User: The target is Cas2 from Fretibacterium, a CRISPR-associated endoribonuclease, and the design is an 86-residue minibinder.

Target sequence: MPGIVHVLAYDIHDDRRRRRMAKLMEGRATRVQESVFETCQTKKQVMELIRDSLPFLNPSEGDSLRAYRVCADCMRHFQTVGGERIDWESALILH

Starting binder sequence: NLPKYVVILAILIGEDFNDVRYEVKKIQSEEELRKVLEEELKYFDGKTVDEAIEAIENDGEWFAENEDGMIILAFSYEKYLEKLNQ

The two are predicted to dock like this:
């Protein structure tokens, strides 16, 4: 089943919860910035990642998680200054 | 403060269903859960609110996909947290 590229970004105000979120994301996605990850997974897998992130978010402290779906054509237009761009186009072809 | 249940929806949208929208609904009571499921299961032929509630009570979660590719995951947050702590 083809994956769908998502950009996942969180803002978590407690150090312990932030480290727990980071560990979760490192197991399911690729870090591109301190609190920003990219993943190529099915919609069900992304739903499960959202589910598993919920214990680490405290809305009363302003914590949030954002998931942005990125179309395949849009991926060819990603630009970065600093760091490396993940080549999801090659990953999609191999799967 | 913590929800008792959570419902997550993945909905295909756009001209040719190439896009997906995720909705997360935090639910504080079984009464609220029933109301949410009554609305959402209109799009899931052959699925009932009672069946979903029963699965949540017995297994901690309930999952379905319809013919249009819409997906719903409903779960007991309390039971989910208990599993994480074991």
């Amino acid at each position: 089943m083809p994956g769908i590229v998502h950009v996942l970004a969180y803002d978590i105000h407690d150090d312990r919860r932030r480290r727990r979120m980071a560990k979760l994301m490192e197991g399911r996605a690729t870090r591109v910035q301190e609190s920003v990850f990219e993943t190529c997974q099915t919609k069900k897998q992304v739903m499960e990642l959202i589910r598993d992130s919920l214990p680490f978010l405290n809305p009363s402290e302003g914590d949030s998680l954002r998931a942005y779906r990125v179309c395949a054509d849009c991926m060819r237009h990603f630009q970065t200054v600093g760091g490396e761009r993940i080549d999801w186009e090659s990953a999609l072809i191999l799967h | 403060n913590l929800p008792k249940y959570v419902v997550i929806l993945a909905i295909l949208i756009g001209e040719d269903f190439n896009d997906v929208r995720y909705e997360v609904k935090k639910i504080q009571s079984e009464e609220e859960l029933r109301k949410v499921l009554e609305e959402e299961l209109k799009y899931f032929d052959g699925k009932t609110v009672d069946e979903a509630i029963e699965a949540i009570e017995n297994d901690g979660e309930w999952f379905a996909e319809n013919e249009d590719g819409m997906i719903i995951l409903a779960f007991s947050y309390e039971k989910y947290l208990e599993k994480l702590n074991q």

Where does the binder sit?

Model: The site is a largely helical stretch of the target from K43 to P59, together with strand residues I4, H6 and R69. It mixes nonpolar side chains, such as M47, I50, L54 and P55, with charged ones, such as K43, K44, R51 and D52. Every structure and binding outcome here is computed, not measured.

User: The first step is I8M/Y22F on the binder. What happens?

Model: Binder I8, on the first strand, lies against target M47 and R51. Binder Y22, on the second, hydrogen-bonds to target H6 and also touches K43, V46, M47 and I50. The pair ranks about level with the start, which remains the template, meaning the best design so far. The binder adopts a different pose, however, with M8 against target L54 and P55, and F22 against L54, L57 and P59. Phenylalanine lacks tyrosine's hydroxyl, so losing the bond to H6 may free the binder to settle elsewhere.

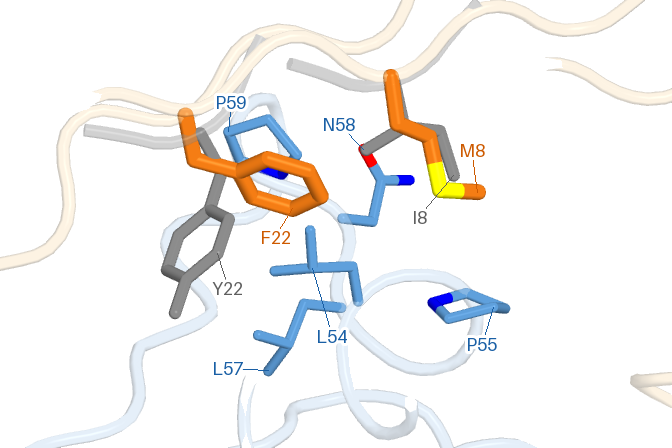
I8M/Y22F near target L54, P55, L57, N58 and P59, with the old binder laid onto the new pose, old side chains in gray, new ones in orange and target residues in blue. Each close-up shows one of several predicted models, with close polar atoms joined by dashes; the description keeps to bonds found in a majority of the models.

User: What about N18K?

Model: Binder N18 sits in a loop and forms a backbone hydrogen bond with target R69. Predicted binding is essentially unchanged, and the template stays. K18 keeps that bond, plausibly because it depends little on the side chain. Elsewhere, binder I8 gains contact with target I50, while binder L12 and E65 lose theirs with target K43.

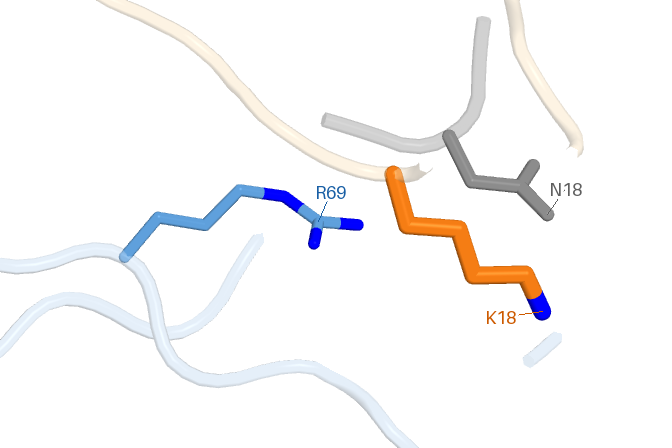
Binder mutation N18K beside target R69.

User: How does I71T fare?

Model: Binder I71, on the fourth strand, rests against target K43 and M47. This variant ranks about the same and is not kept. The smaller, more polar threonine retains only M47. Binder L12 also loses target K43, while binder I8 reaches target I50. The full bulk of isoleucine appears unnecessary here.

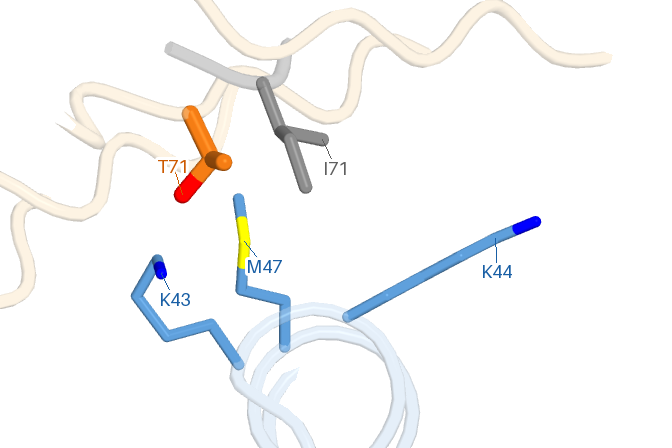
Binder mutation I71T with target K43, K44 and M47.

User: And N1L?

Model: N1, at the binder's amino terminus, has no lasting contact with the target. The ranking hardly moves, so the template is unchanged. Leucine finds no steady partner either, which probably explains the result, although the salt bridge from binder E65 to target K43 disappears.

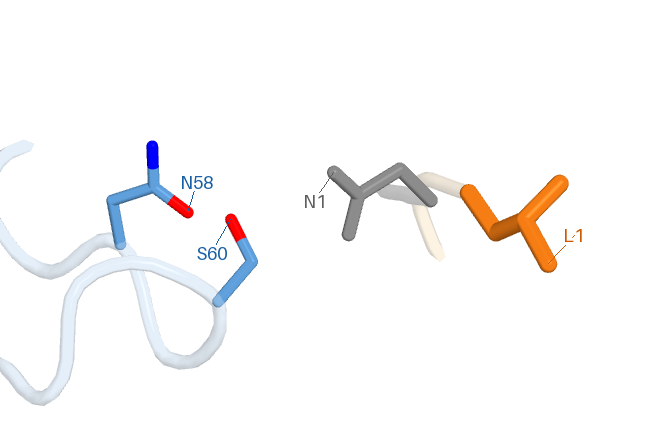
Binder mutation N1L with target N58 and S60.

User: What does I8M do alone?

Model: It replaces the isoleucine touching target M47 and R51 with a longer, flexible side chain. The design is predicted to bind about as well as the template and is set aside. M8 keeps both contacts and adds target I50, so either nonpolar residue seems to suit this patch. The pose holds, which suggests that the earlier shift needed Y22F.

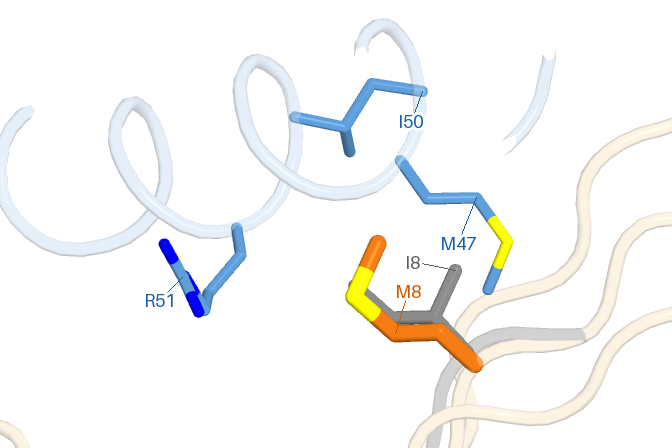
Binder mutation I8M among target M47, I50 and R51.

User: What comes of N18D/Y80L?

Model: Binder N18 has its backbone bond to target R69. Binder Y80, on the third helix, touches target R51, D52 and P55 and hydrogen-bonds to D52. The pair is predicted to bind better and becomes the template. D18 preserves the backbone bond, while L80 keeps R51 and P55 but gives up D52. Binder I8 gains target I50, and binder Y77 gains target P55. A negative charge may suit the neighborhood of R69, and leucine may fit the proline ring more easily, but neither mutation can be credited alone.

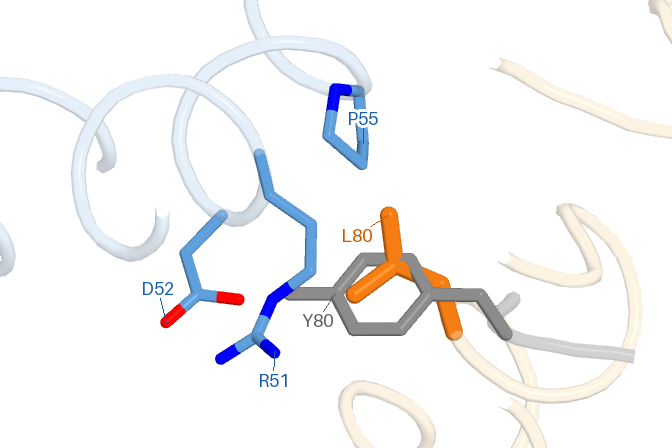
Binder mutation Y80L with target R51, D52 and P55.

User: How about E61L/F63N?

Model: Both are on the binder's third strand, where E61 forms a salt bridge with target R51 and F63 leans on target K44. This step ranks far lower and is dropped. The prediction yields no reliable placement for the binder, so new contacts cannot be assigned. Removing a charge pair and an aromatic surface together may leave this strand with too little hold on the target helix.

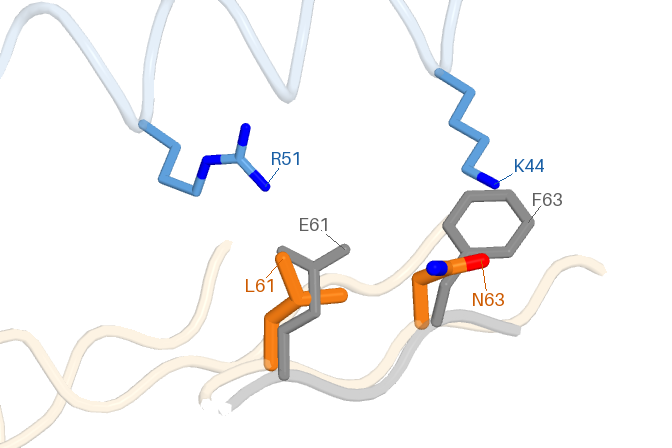
E61L/F63N with target K44 and R51, the variant laid onto the earlier design's pose.

User: What happens with I71A?

Model: Binder I71 still touches target K43 and M47, and alanine trims it to a methyl group. The design ranks higher, and I71A joins the template. A71 contacts the same residues, so the contacts alone do not explain the gain. Since isoleucine and threonine ranked alike and both branch close to the backbone, a small unbranched residue may let the sheet sit more comfortably against the helix.

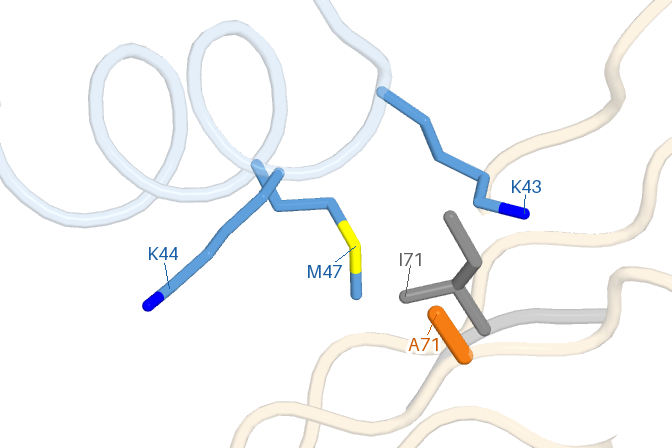
Binder mutation I71A with target K43, K44 and M47.

User: And A71V/L73F?

Model: Binder A71 meets target K43 and M47, while L73, further along the same strand, meets M47, E48 and R51. The variant is predicted to bind far worse, and the template stands. V71 and F73 touch the same partners as before, so crowding is a possible cause. The still larger isoleucine was workable at position 71, which casts suspicion on F73, though this step does not separate the two.

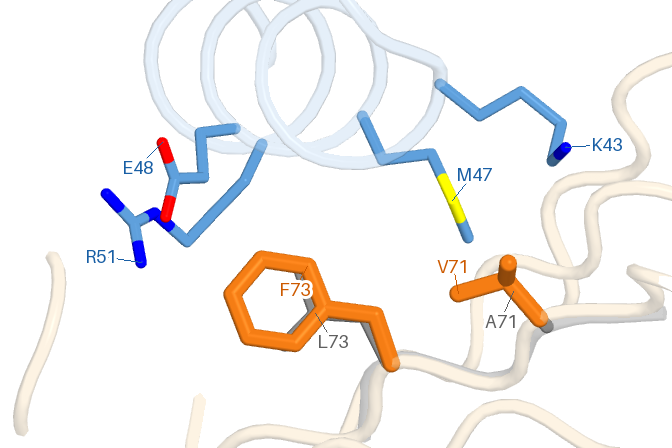
A71V/L73F with target K43, M47, E48 and R51.

User: What does F63I/Y77F do?

Model: Binder F63 lies against target K44, and Y77, on the binder's third helix, against target P55. The result ranks lower and is not carried forward. I63 still touches K44, and F77 touches L54 as well as P55, so no lost contact accounts for it. Isoleucine may cover the lysine's carbon chain less well than a flat ring, or the hydroxyl of Y77 may matter.

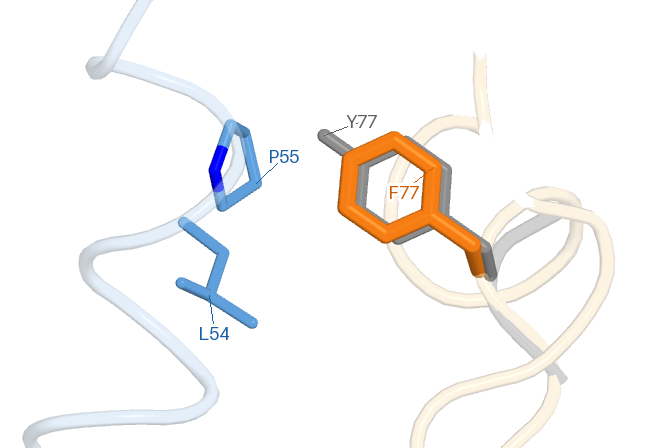
Binder mutation Y77F beside target L54 and P55.

User: How does I8T/E61D fare?

Model: In the template, binder I8 spans target M47, I50 and R51, and binder E61 pairs with R51. These shorter replacements are predicted to bind worse and are discarded. D61 keeps the salt bridge, but T8 only grazes M47. The loss of nonpolar contact, which methionine had preserved, is a likely reason, although the shorter acid could contribute.

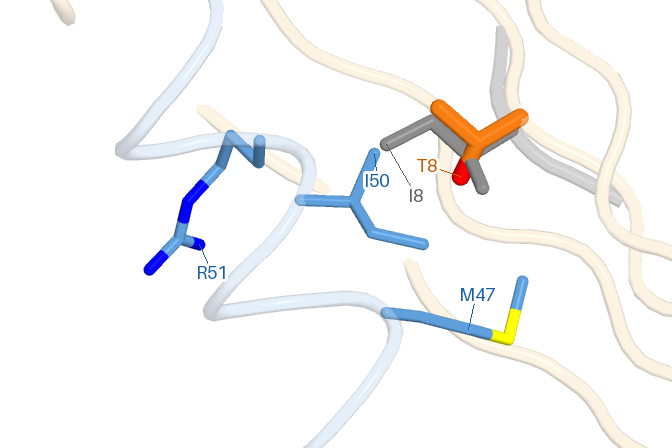
Binder mutation I8T with target M47, I50 and R51.

User: What about E61N/F63Y?

Model: This again alters the binder's salt bridge to target R51 and its ring against target K44. It ranks on a par with the template, which stays in place. N61 hydrogen-bonds to R51, Y63 keeps K44, and binder F75 gains target L54. Compared with E61L/F63N, this suggests that a polar partner for R51 plus an aromatic ring at K44 can suffice without the charge pair.

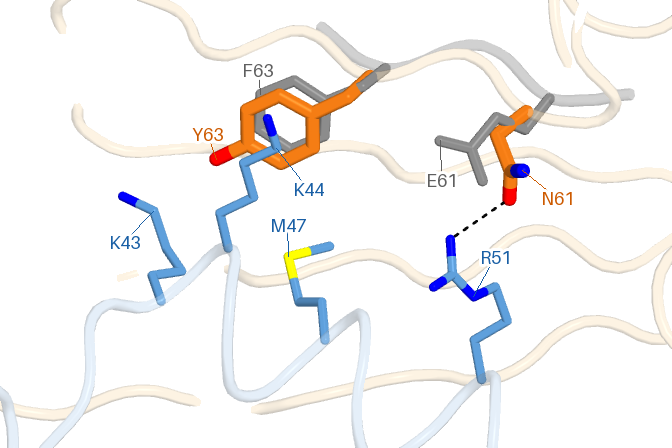
E61N/F63Y with target K43, K44, M47 and R51.

User: And V24T/F63L?

Model: Binder V24, on the second strand, just brushes target I50 and L54, while binder F63 contacts target K44. The pair ranks lower, leaving the template as it is. T24 and L63 make much the same contacts, so the cause is unclear. Every variant lacking a ring at position 63 has fallen back, but each carried another mutation, here a polar threonine beside a nonpolar patch.

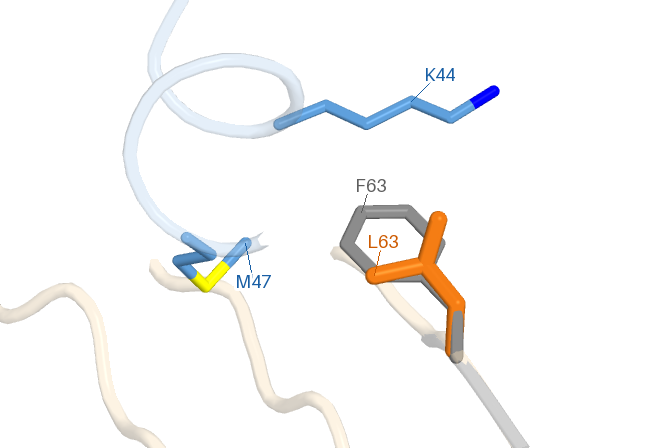
Binder mutation F63L with target K44 and M47.

User: What comes of F17P/E40Y?

Model: Neither binder F17, in a loop, nor E40, on the first helix, touches the target consistently. The design is predicted to bind better, and both mutations enter the template. P17 makes a backbone hydrogen bond with target K43, while Y40 has no steady contact. Binder D16 gains a salt bridge to target R69, binder D18 reaches target I4, and binder V20 moves from target R69 to K43. Proline restricts the backbone and may shape the loop favorably, but an indirect effect of Y40 cannot be excluded.

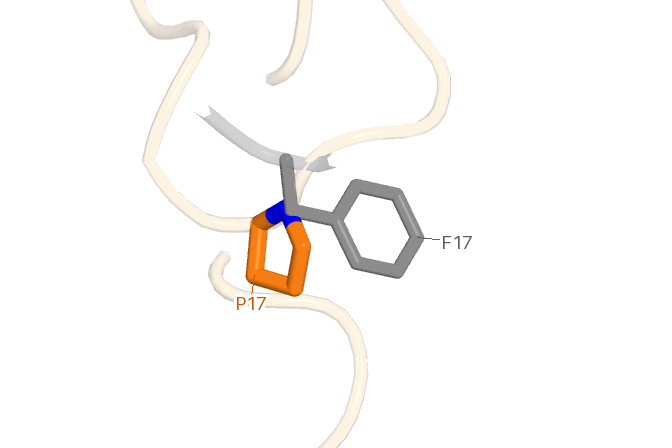
Binder mutation F17P, with no target residue near enough to be drawn.

User: What happens with D18N/L80Y?

Model: This restores two starting residues. Binder D18 touches target I4 and has the backbone bond to R69, while binder L80 lies against target R51 and P55. The reversal ranks lower and is not adopted. N18 keeps the same contacts, whereas Y80 keeps R51 and regains its hydrogen bond to D52 but loses P55. That bond apparently does not make up for the lost charge, the lost proline contact, or both.

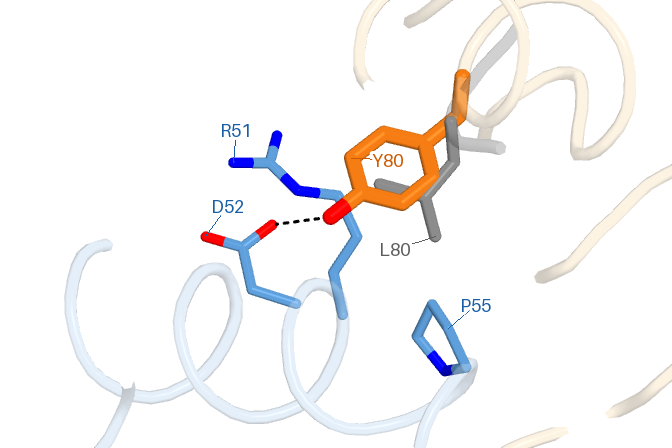
Binder mutation L80Y with target R51, D52 and P55.

User: How about Y22Q/L80Y?

Model: Binder Y22 hydrogen-bonds to target H6 and nestles against H6, V46, M47 and I50, and binder L80 meets target R51 and P55. The variant is predicted to bind far worse and is dropped. The pose changes, with Q22 only skimming target R51, D52 and P55, and Y80 skimming R51 and L54. Earlier designs held their pose with Y80, so losing the ring at position 22 is probably the larger problem.

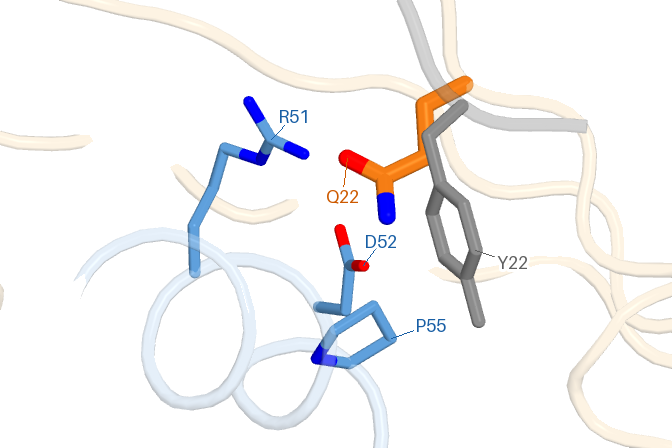
Y22Q with target R51, D52 and P55, the old binder laid onto the new pose.

User: Which design is best overall?

Model: It is the template carrying F17P/N18D/E40Y/I71A/Y80L, which ranks far higher than the start and has a confidently predicted interface.

Final binder sequence: NLPKYVVILAILIGEDPDDVRYEVKKIQSEEELRKVLEEYLKYFDGKTVDEAIEAIENDGEWFAENEDGMAILAFSYEKLLEKLNQ

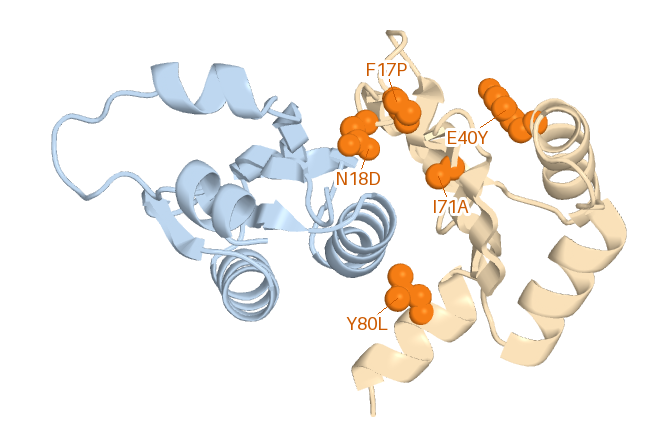
The whole final complex, with the target in pale blue, the binder in pale orange and side chains that differ from the start as orange spheres.

User: What does this target want from a binder?

Model: The predictions favor a largely nonpolar sheet face against target M47, I50, R51 and L54. On the binder, that means isoleucine or methionine at 8, leucine at 73 and a small alanine at 71, the only gain traced to a single mutation. Tyrosine at 22 appears to anchor the pose through its ring and its hydrogen bond to target H6.

Around that core, they favor an acidic or polar residue at binder position 61 for target R51, probably an aromatic ring at 63 for target K44, and leucine at 80 for target P55. The preferred binder loop has proline at 17 among aspartates, with D16 and D19 forming salt bridges to target R69.

The changes to avoid, all inferred from paired mutations, are added bulk at binder positions 71 and 73 together, a small polar residue at 8, loss of the ring at 22 or 63, and especially stripping both the polar group at 61 and the ring at 63.